The starting design is a 65-residue minibinder that lays its second strand and first helix against a DUF6292 domain-containing protein from Amycolatopsis.

Target sequence: MTTSTPAPTESGLDLMTRLNAYLEDVAAALGIRMDDCTADLTGPVTARLRLNWRLPGFPERDVDLMWHEEHGWSAAVATQSADDHHVVVAYLGGRTVASQPRLVARFAETLRTGDHQDCWPGAPTLRTAGGPSALAKELSTWA

Starting binder sequence: PPGEPIDIVLEMEAPDGEVNRQPQTFKRPEDTIEALELAIEVAEKLGFRSGLKELLARVRARYLQ

Predicted structure:
Amino acid sequence: MTTSTPAPTESGLDLMTRLNAYLEDVAAALGIRMDDCTADLTGPVTARLRLNWRLPGFPERDVDLMWHEEHGWSAAVATQSADDHHVVVAYLGGRTVASQPRLVARFAETLRTGDHQDCWPGAPTLRTAGGPSALAKELSTWA
Amino acid sequence: PPGEPIDIVLEMEAPDGEVNRQPQTFKRPEDTIEALELAIEVAEKLGFRSGLKELLARVRARYLQ
Repeated sequence: MTTSTPAPTESGLDLMTRLNAYLEDVAAALGIRMDDCTADLTGPVTARLRLNWRLPGFPERDVDLMWHEEHGWSAAVATQSADDHHVVVAYLGGRTVASQPRLVARFAETLRTGDHQDCWPGAPTLRTAGGPSALAKELSTWA
Repeated sequence: PPGEPIDIVLEMEAPDGEVNRQPQTFKRPEDTIEALELAIEVAEKLGFRSGLKELLARVRARYLQ
């Protein structure tokens, strides 16, 4: 996995470890390799998981599952430009940013098959960004 | 100097009235236009209302001949 971090601190190293472990569980549930995952801890904590299939409505676009420490999981289609940009098409929702890997996989499968999913409201605010120790604890609540 | 960042917000309203806002920053007008065209396609396919066609027209007028 490719990760961007600020200068390391003890709480930042713990967060990186917990995020990697969580993302590894999610990637396993999705059937993708960690090579297809990236994380960025330099601002709001985010991650991007490149899927190996495309949405039926967007057959010419790469699709990523995106994770954000405030909003949780979403699915986004990518532009084809040299600097990849995304347009979010769905949010998983729920009450936690640390949704169970099986739930994330079911979200992805619903999108893959074109079975309709009514999870399109604006980005949910499930927590306020920051607090790396609190985030690390949340990321381990399903282990 | 060329390449001043282009900041936009992709704003779309779901049928139930919830608003989806996606702030984005681009280096080039061509990338901005591609993202706006994709966002318009997404809004149309999902049944979202948006002002994105008007925004696209403004971006083209400002940054292209």

Every structure and every change in binding here is computed, not measured.

Of the residues we will discuss, those numbered 57 and above are the target's and the rest are the binder's. On the binder's strand, Gln22 and Gln24 hydrogen-bond to the target backbone at Val88 and His86. Along the helix, Glu34 forms a salt bridge with target Arg61, while Leu38, Ala39 and Val42 cover a nonpolar surface that includes Phe58, Val77, Val87 and Val89. Farther on, Leu46 and the loop residue Phe48 rest against target Trp120. Each mutant is built from the best design so far, the incumbent, and compared with it.

Is binding enhanced by arginine in place of Gln22 and serine in place of Leu38? No, it is predicted to be greatly diminished. Gln22 bonds to the target backbone, and Leu38 nestles among target Arg61, Val77, Thr79 and Val87. The mutant cannot be placed reliably on the target, so we have no new contacts to read. A small, polar serine probably covers that patch poorly, though the arginine may share the blame.

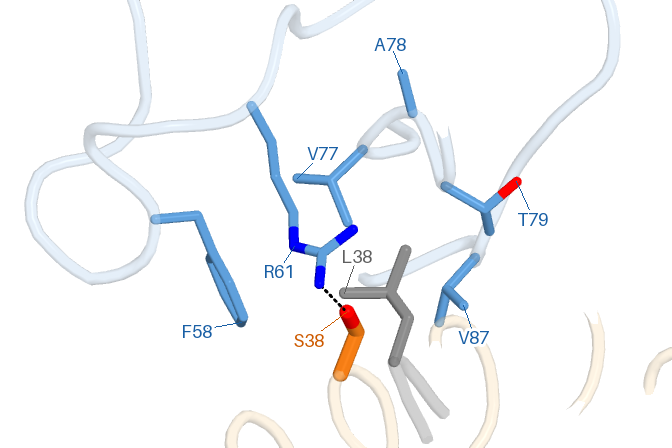
Serine in place of Leu38 near target Arg61, Val77, Thr79 and Val87, with the old side chain gray, the new one orange and target residues blue. Throughout, dashed lines are the polar contacts of just the one model drawn; the discussion ignores those that don't recur across predictions.

True or false: methionine in place of Asp31, with phenylalanine in place of Leu38, would outperform the incumbent. False, it is predicted to underperform badly. Removing the helix's Asp31 should ease repulsion from target Asp83, yet no dependable binding arrangement emerges. Phenylalanine keeps position 38 nonpolar, so perhaps that site cares about size and shape as well.

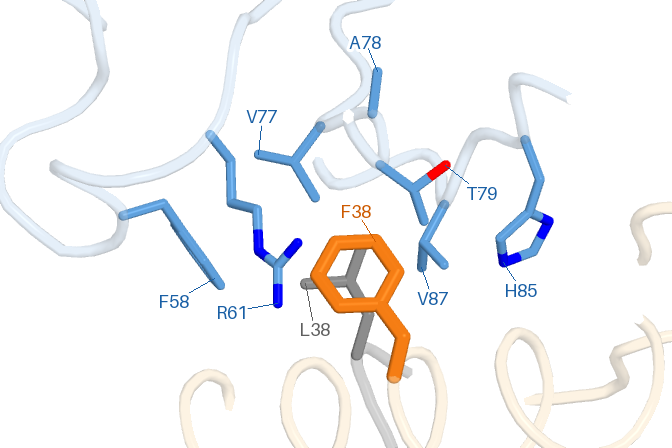
Phenylalanine in place of Leu38, with target Phe58, Val77, Thr79 and Val87.

Suppose we claim that a mutant with leucine in place of Asn20 and methionine in place of Gln24 binds about as well as the incumbent. True or false? True, they are predicted to be about equal. Strand position 20 only grazes the target loop around Pro121 with either residue. Met24 trades the hydrogen bond to His86 for packing against His85, while Gln22 picks up a bond to the His86 backbone and Leu10 meets Val87. Gains and losses seem to cancel, and neither mutation is kept.

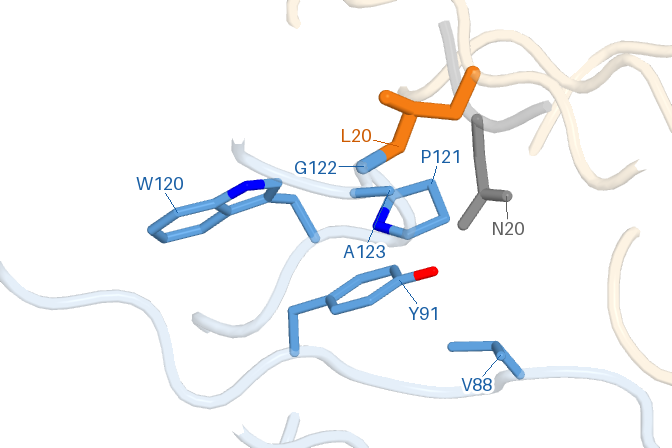
Leucine in place of Asn20, with target Trp120, Pro121, Gly122 and Ala123.

Were the binder to carry serine in place of Leu38 and isoleucine in place of Leu46, how would it fare? Far worse than the incumbent, by prediction. Ser38 reaches only target Thr79, and nearby Glu34 loses its packing on Thr79 and its bonds to the backbone of Gln80 and Ser81. Ile46 keeps Trp120 and exchanges Val89 for Phe58. The losses cluster around position 38, suggesting that leucine there also helps seat its neighbors.

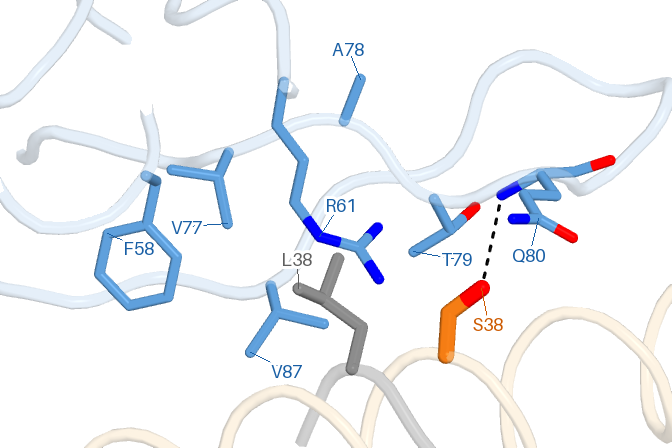
Serine in place of Leu38, with target Val77, Thr79, Gln80 and Val87.

Is a mutant with leucine in place of Glu34 and isoleucine in place of Phe48 predicted to be the better binder? No, it is predicted to be worse. Glu34 pairs with target Arg61 and hydrogen-bonds to the backbone of Gln80 and Ser81. Leucine can do neither, and merely brushes Thr79 and Ser81. Glu18 also loses Pro121, but Ile48 still rests on Trp120, so the missing carboxylate is the likelier cause.

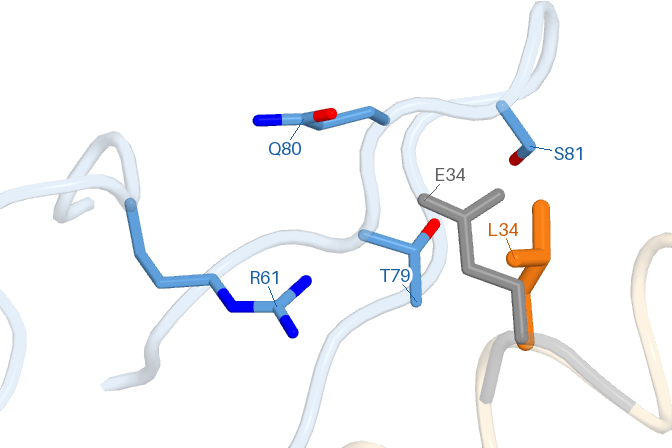
Leucine in place of Glu34, with target Arg61, Thr79, Gln80 and Ser81.

Is binding enhanced by arginine in place of Lys45 and aspartate in place of Leu46? No, predicted binding is diminished. At this end of the helix, arginine preserves the lysine's bond to the target's Gly57 backbone and its contact with Phe58. Asp46 gives up the leucine's packing on Val89 and Trp120, and Glu34 no longer packs against Ser81. A short, charged side chain plausibly suits the nonpolar surroundings of position 46 poorly.

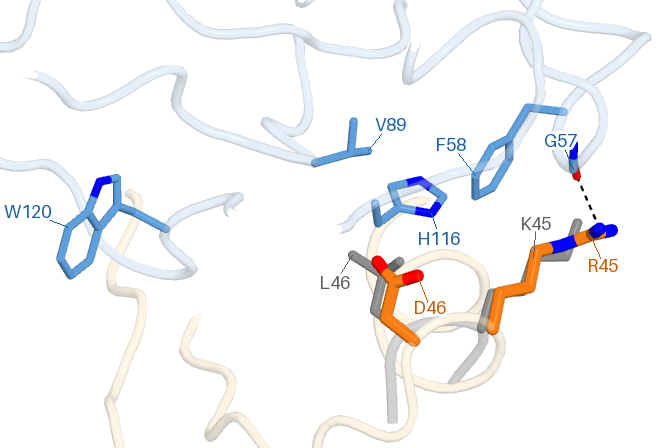
Arginine in place of Lys45 and aspartate in place of Leu46, with target Gly57, Phe58, Val89 and Trp120.

True or false: phenylalanine in place of both Lys45 and Leu46 would outperform the incumbent. False, the two are predicted to tie. Phe45 lies against target Gly57 and Phe58 but cannot make the hydrogen bond. Phe46 keeps Val89 and swaps Trp120 for His116, while Glu34 again loses packing on Ser81. The rings may repay roughly what they cost, and the starting design remains the incumbent.

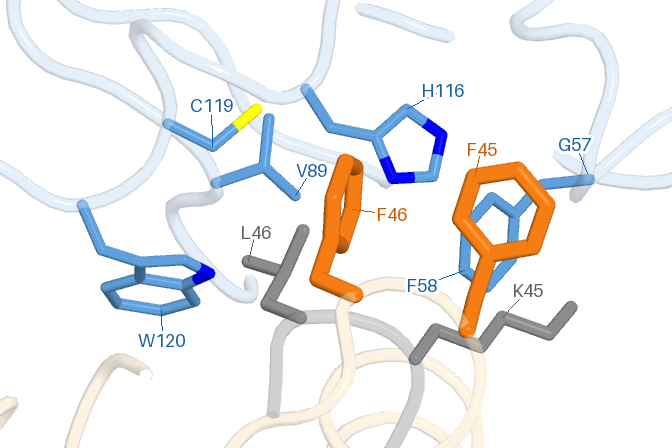
Phenylalanine in place of Lys45 and Leu46, with target Gly57, Phe58, Val89 and His116.

A mutant with methionine in place of Gln24 and alanine in place of Glu30 binds about as well as the incumbent: true or false? False, it is predicted to bind better, and both mutations carry forward. Met24 again exchanges its bond to target His86 for packing on His85, and the backbone of neighboring Thr25 now bonds to His85. Helix position 30 has no lasting target contact before or after. Since Met24 only tied when paired with Leu20, the accompanying mutation seems to matter, though the contacts do not show how.

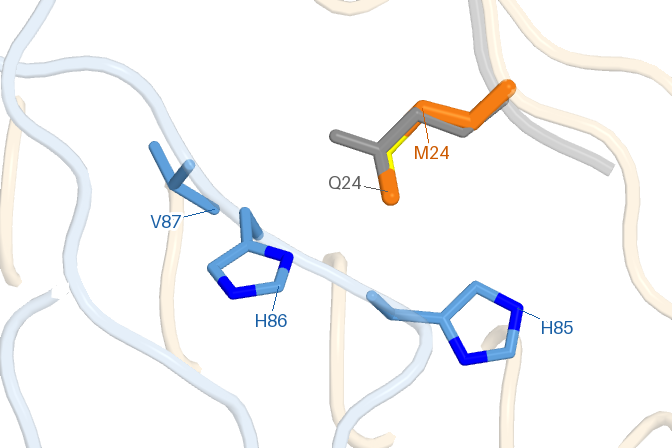
Methionine in place of Gln24, with target His85, His86 and Val87.

How would the binder fare with valine in place of Ala35 and glutamine in place of Leu46? It is expected to be on par with the new incumbent, which stays. Where the helix's alanine hardly reaches the target, valine meets Thr79 and His85. Gln46 moves from Val89 to Trp120, Glu18 gains a bond to the Gly122 backbone, and Thr25 loses its bond to His85. Apparently position 46 can accept a neutral polar residue, at least in this company.

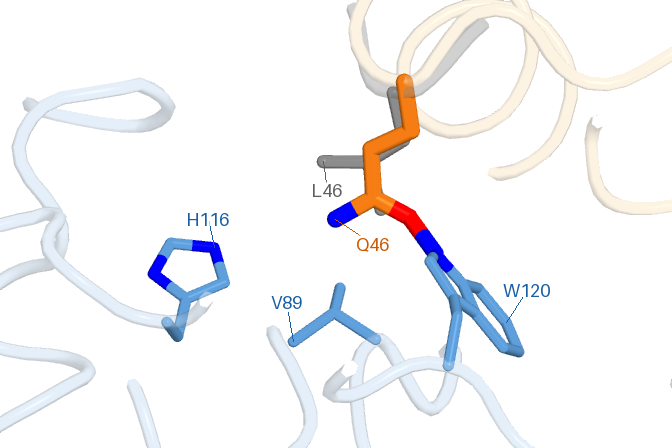
Glutamine in place of Leu46, with target Val89, His116 and Trp120.

Is a mutant with histidine in place of Leu10 and serine in place of Glu41 predicted to be the better binder? No, it is predicted to be far worse. Leu10, on the first strand, skims target Val87, whereas histidine makes no stable contact. On the helix, serine loses most of Glu41's packing against Phe58. New contacts with Trp120 and His116 do not compensate. The short serine may leave Phe58 uncovered, or the histidine may disturb the binder's own fold.

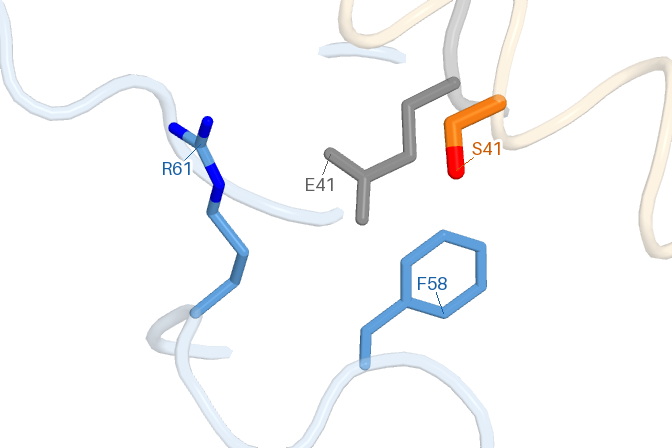
Serine in place of Glu41, with target Phe58 and Arg61.

Is binding enhanced by tyrosine in place of Leu10 and methionine in place of Ala39? No, it is predicted to fall sharply. Ala39 sits directly against target Val87, with Leu10 close by, and the mutant has no trustworthy placement on the target. Two larger side chains may crowd this spot, though we cannot separate their effects.

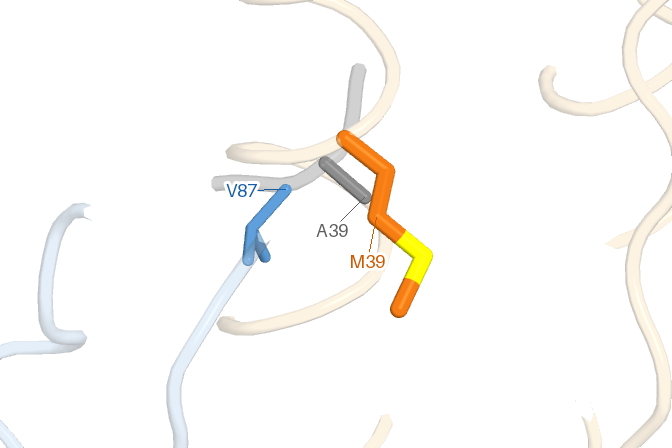
Methionine in place of Ala39, with target Val87.

True or false: valine in place of Asn20, tryptophan in place of Gln22 and asparagine in place of Glu41 would together outperform the incumbent. False, they are predicted to underperform by a wide margin. Val20 gains packing on the target loop from Trp120 to Gly122, and Trp22 lies against Val88 and Pro121. But the hydrogen bond to the Val88 backbone is gone, Asn41 scarcely reaches Phe58, and Leu46 leaves Val89. Extra nonpolar contact seems a poor substitute for these interactions.

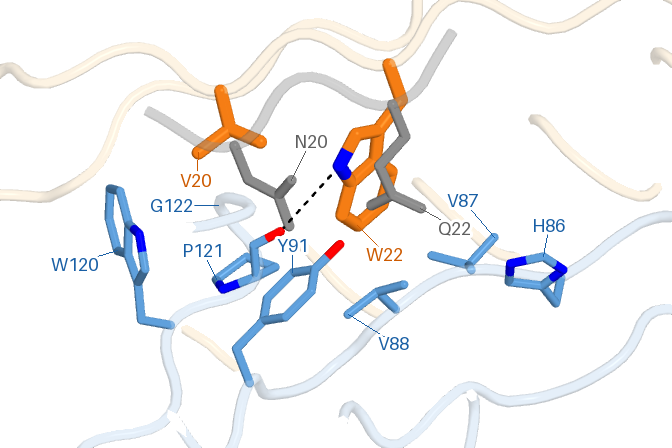
Tryptophan in place of Gln22 and valine in place of Asn20, with target Val88, Trp120, Pro121 and Gly122.

Now take the claim that arginine in place of Glu18 and leucine in place of Phe48 leave binding about the same. True or false? False, this mutant is predicted to bind better and becomes the incumbent. On the strand, Arg18 rests against target Pro121 just as glutamate does. Phe48 by now only grazes Cys119, whereas leucine settles against Trp120, which Asn20 also reaches. Better coverage of that tryptophan is a reasonable explanation, although the charge reversal may contribute.

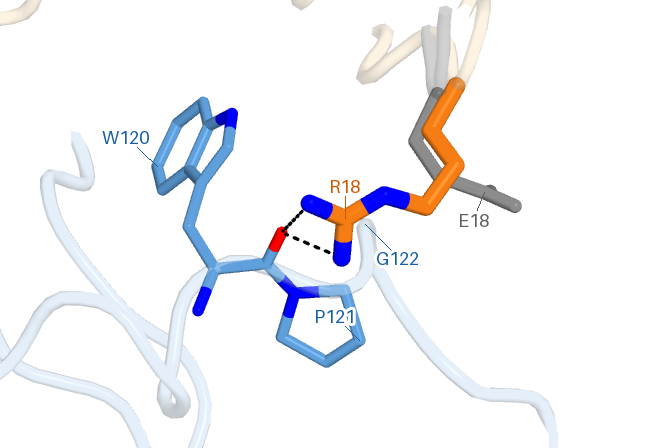
Arginine in place of Glu18, with target Trp120, Pro121 and Gly122.

Were the binder to carry leucine in place of Phe26 and arginine in place of Gly51, how would it fare? It is expected to do far worse. Leu26 still contacts target His85, and loop position 51 has no steady contact either way. Yet Asn20, Gln22 and Thr25 lose hydrogen bonds to Ala123, His86 and His85, even as Leu38 gains Ala78 and Glu41 pairs with Arg61. Perhaps the aromatic ring helps hold the binder's strand in position.

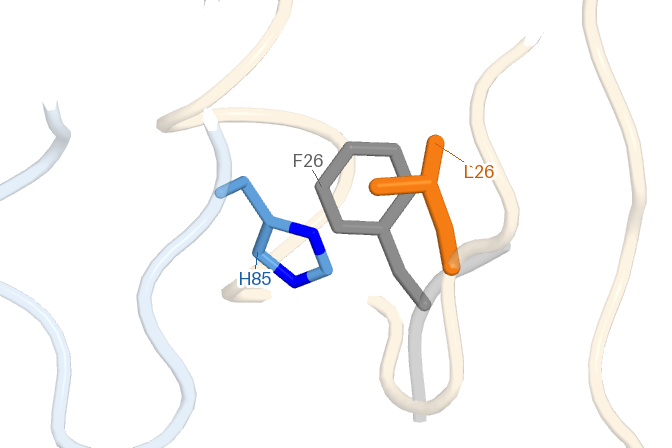
Leucine in place of Phe26, with target His85.

Is a mutant with valine in place of Leu10, arginine in place of Lys27 and arginine in place of Gly51 predicted to be the better binder? Yes, it is predicted to be better, and all three mutations are kept. The loop's Lys27 hardly touches target Asp83, while arginine, with its broad charged tip, forms a salt bridge to it. Val10 withdraws from Val87, and Arg51 still has no steady partner. Ala14 and Arg18 now meet Trp120, although the bonds to Ala123 and His86 lapse. The salt bridge is an attractive explanation, but it is not tested alone. Arg51 is tolerated here, which points toward Leu26 as the previous mutant's problem.

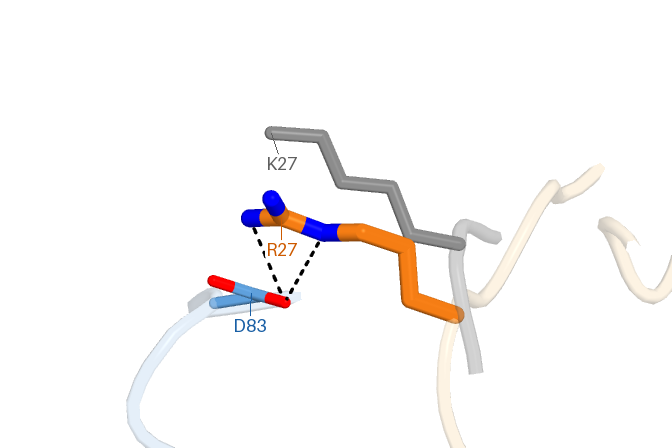
Arginine in place of Lys27, with target Asp83.

Is binding enhanced by valine in place of Glu41 and phenylalanine in place of Leu46? No, it is predicted to be much diminished. Val41 still touches target Phe58, and Phe46 keeps Val89 while trading Pro121 for Phe58 and His116. These contacts do not explain so large a drop. Phe46 appeared earlier in a tie, so suspicion falls on the loss of Glu41, though the surrounding design has changed since.

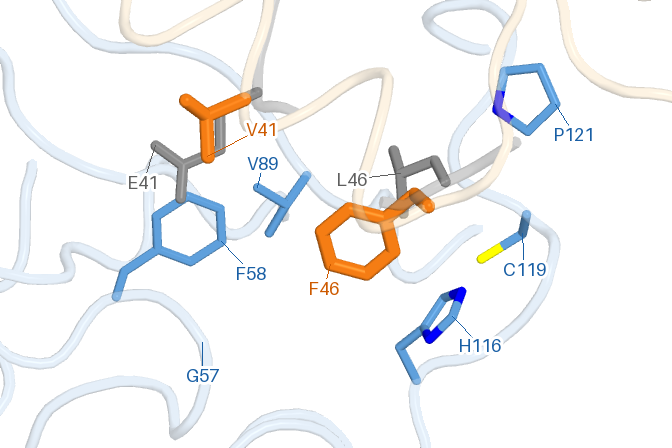
Phenylalanine in place of Leu46 and valine in place of Glu41, with target Phe58, Val89, His116 and Pro121.

True or false: tryptophan in place of both Arg18 and Gln22, with tyrosine in place of Leu38, would outperform the incumbent. False, it is predicted to underperform severely. In the incumbent, Arg18 lies on target Trp120, Gln22 bonds to Val88, and Leu38 fits among Phe58, Arg61, Val77, Thr79 and Val87. With bulky rings at these positions, no convincing complex is found. Crowding at position 38 would agree with the earlier phenylalanine mutant, but any of the three could contribute.

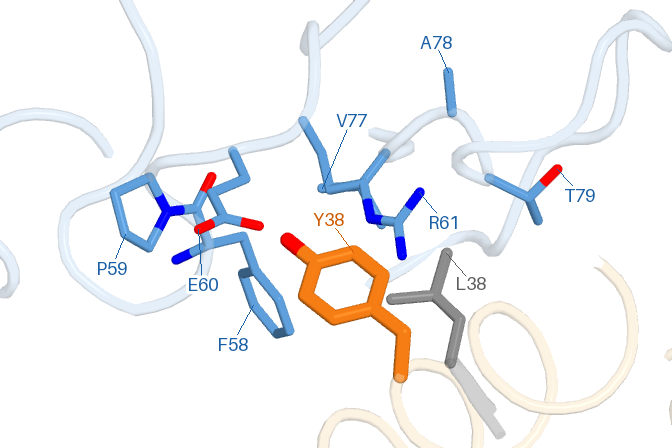
Tyrosine in place of Leu38, with target Phe58, Arg61, Val77 and Thr79.

The best design overall therefore carries Val10, Arg18, Met24, Arg27, Ala30, Leu48 and Arg51. It is predicted to bind far better than the starting design, and its interface is modelled with confidence.

Final binder sequence: PPGEPIDIVVEMEAPDGRVNRQPMTFRRPADTIEALELAIEVAEKLGLRSRLKELLARVRARYLQ

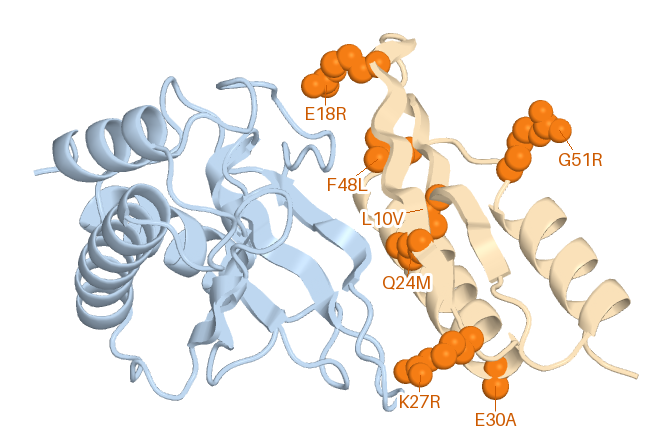
The whole final complex, with the target pale blue, the binder pale orange and the side chains that differ from the start as orange spheres.

So what does this target want from a binder? On the helix, the predictions favor leucine at 38, a small residue at 39 and valine at 42 over the target's nonpolar patch around Val87. Flanking them, they favor glutamate at 34 for Arg61 and the backbone of Gln80 and Ser81, and glutamate at 41 against Phe58. On the strand, they favor glutamine at 22 for the Val88 backbone, methionine at 24, which ends up on Val87, and phenylalanine at 26 against His85. At the edges, the preferred design offers Arg27 to Asp83 and surrounds Trp120 with Ala14, Arg18, Asn20 and Leu48. Positions 45 and 46 appear more forgiving.

The predictions argue against serine or aromatic rings at 38, added bulk at 10 and 39, aspartate at 46, and replacing Gln22, Phe26, Glu34 or Glu41. Because every mutation came with at least one other, each of these preferences is an inference, best supported at Leu38, Glu41 and Gln22, where different replacements all accompany steep losses in predicted binding.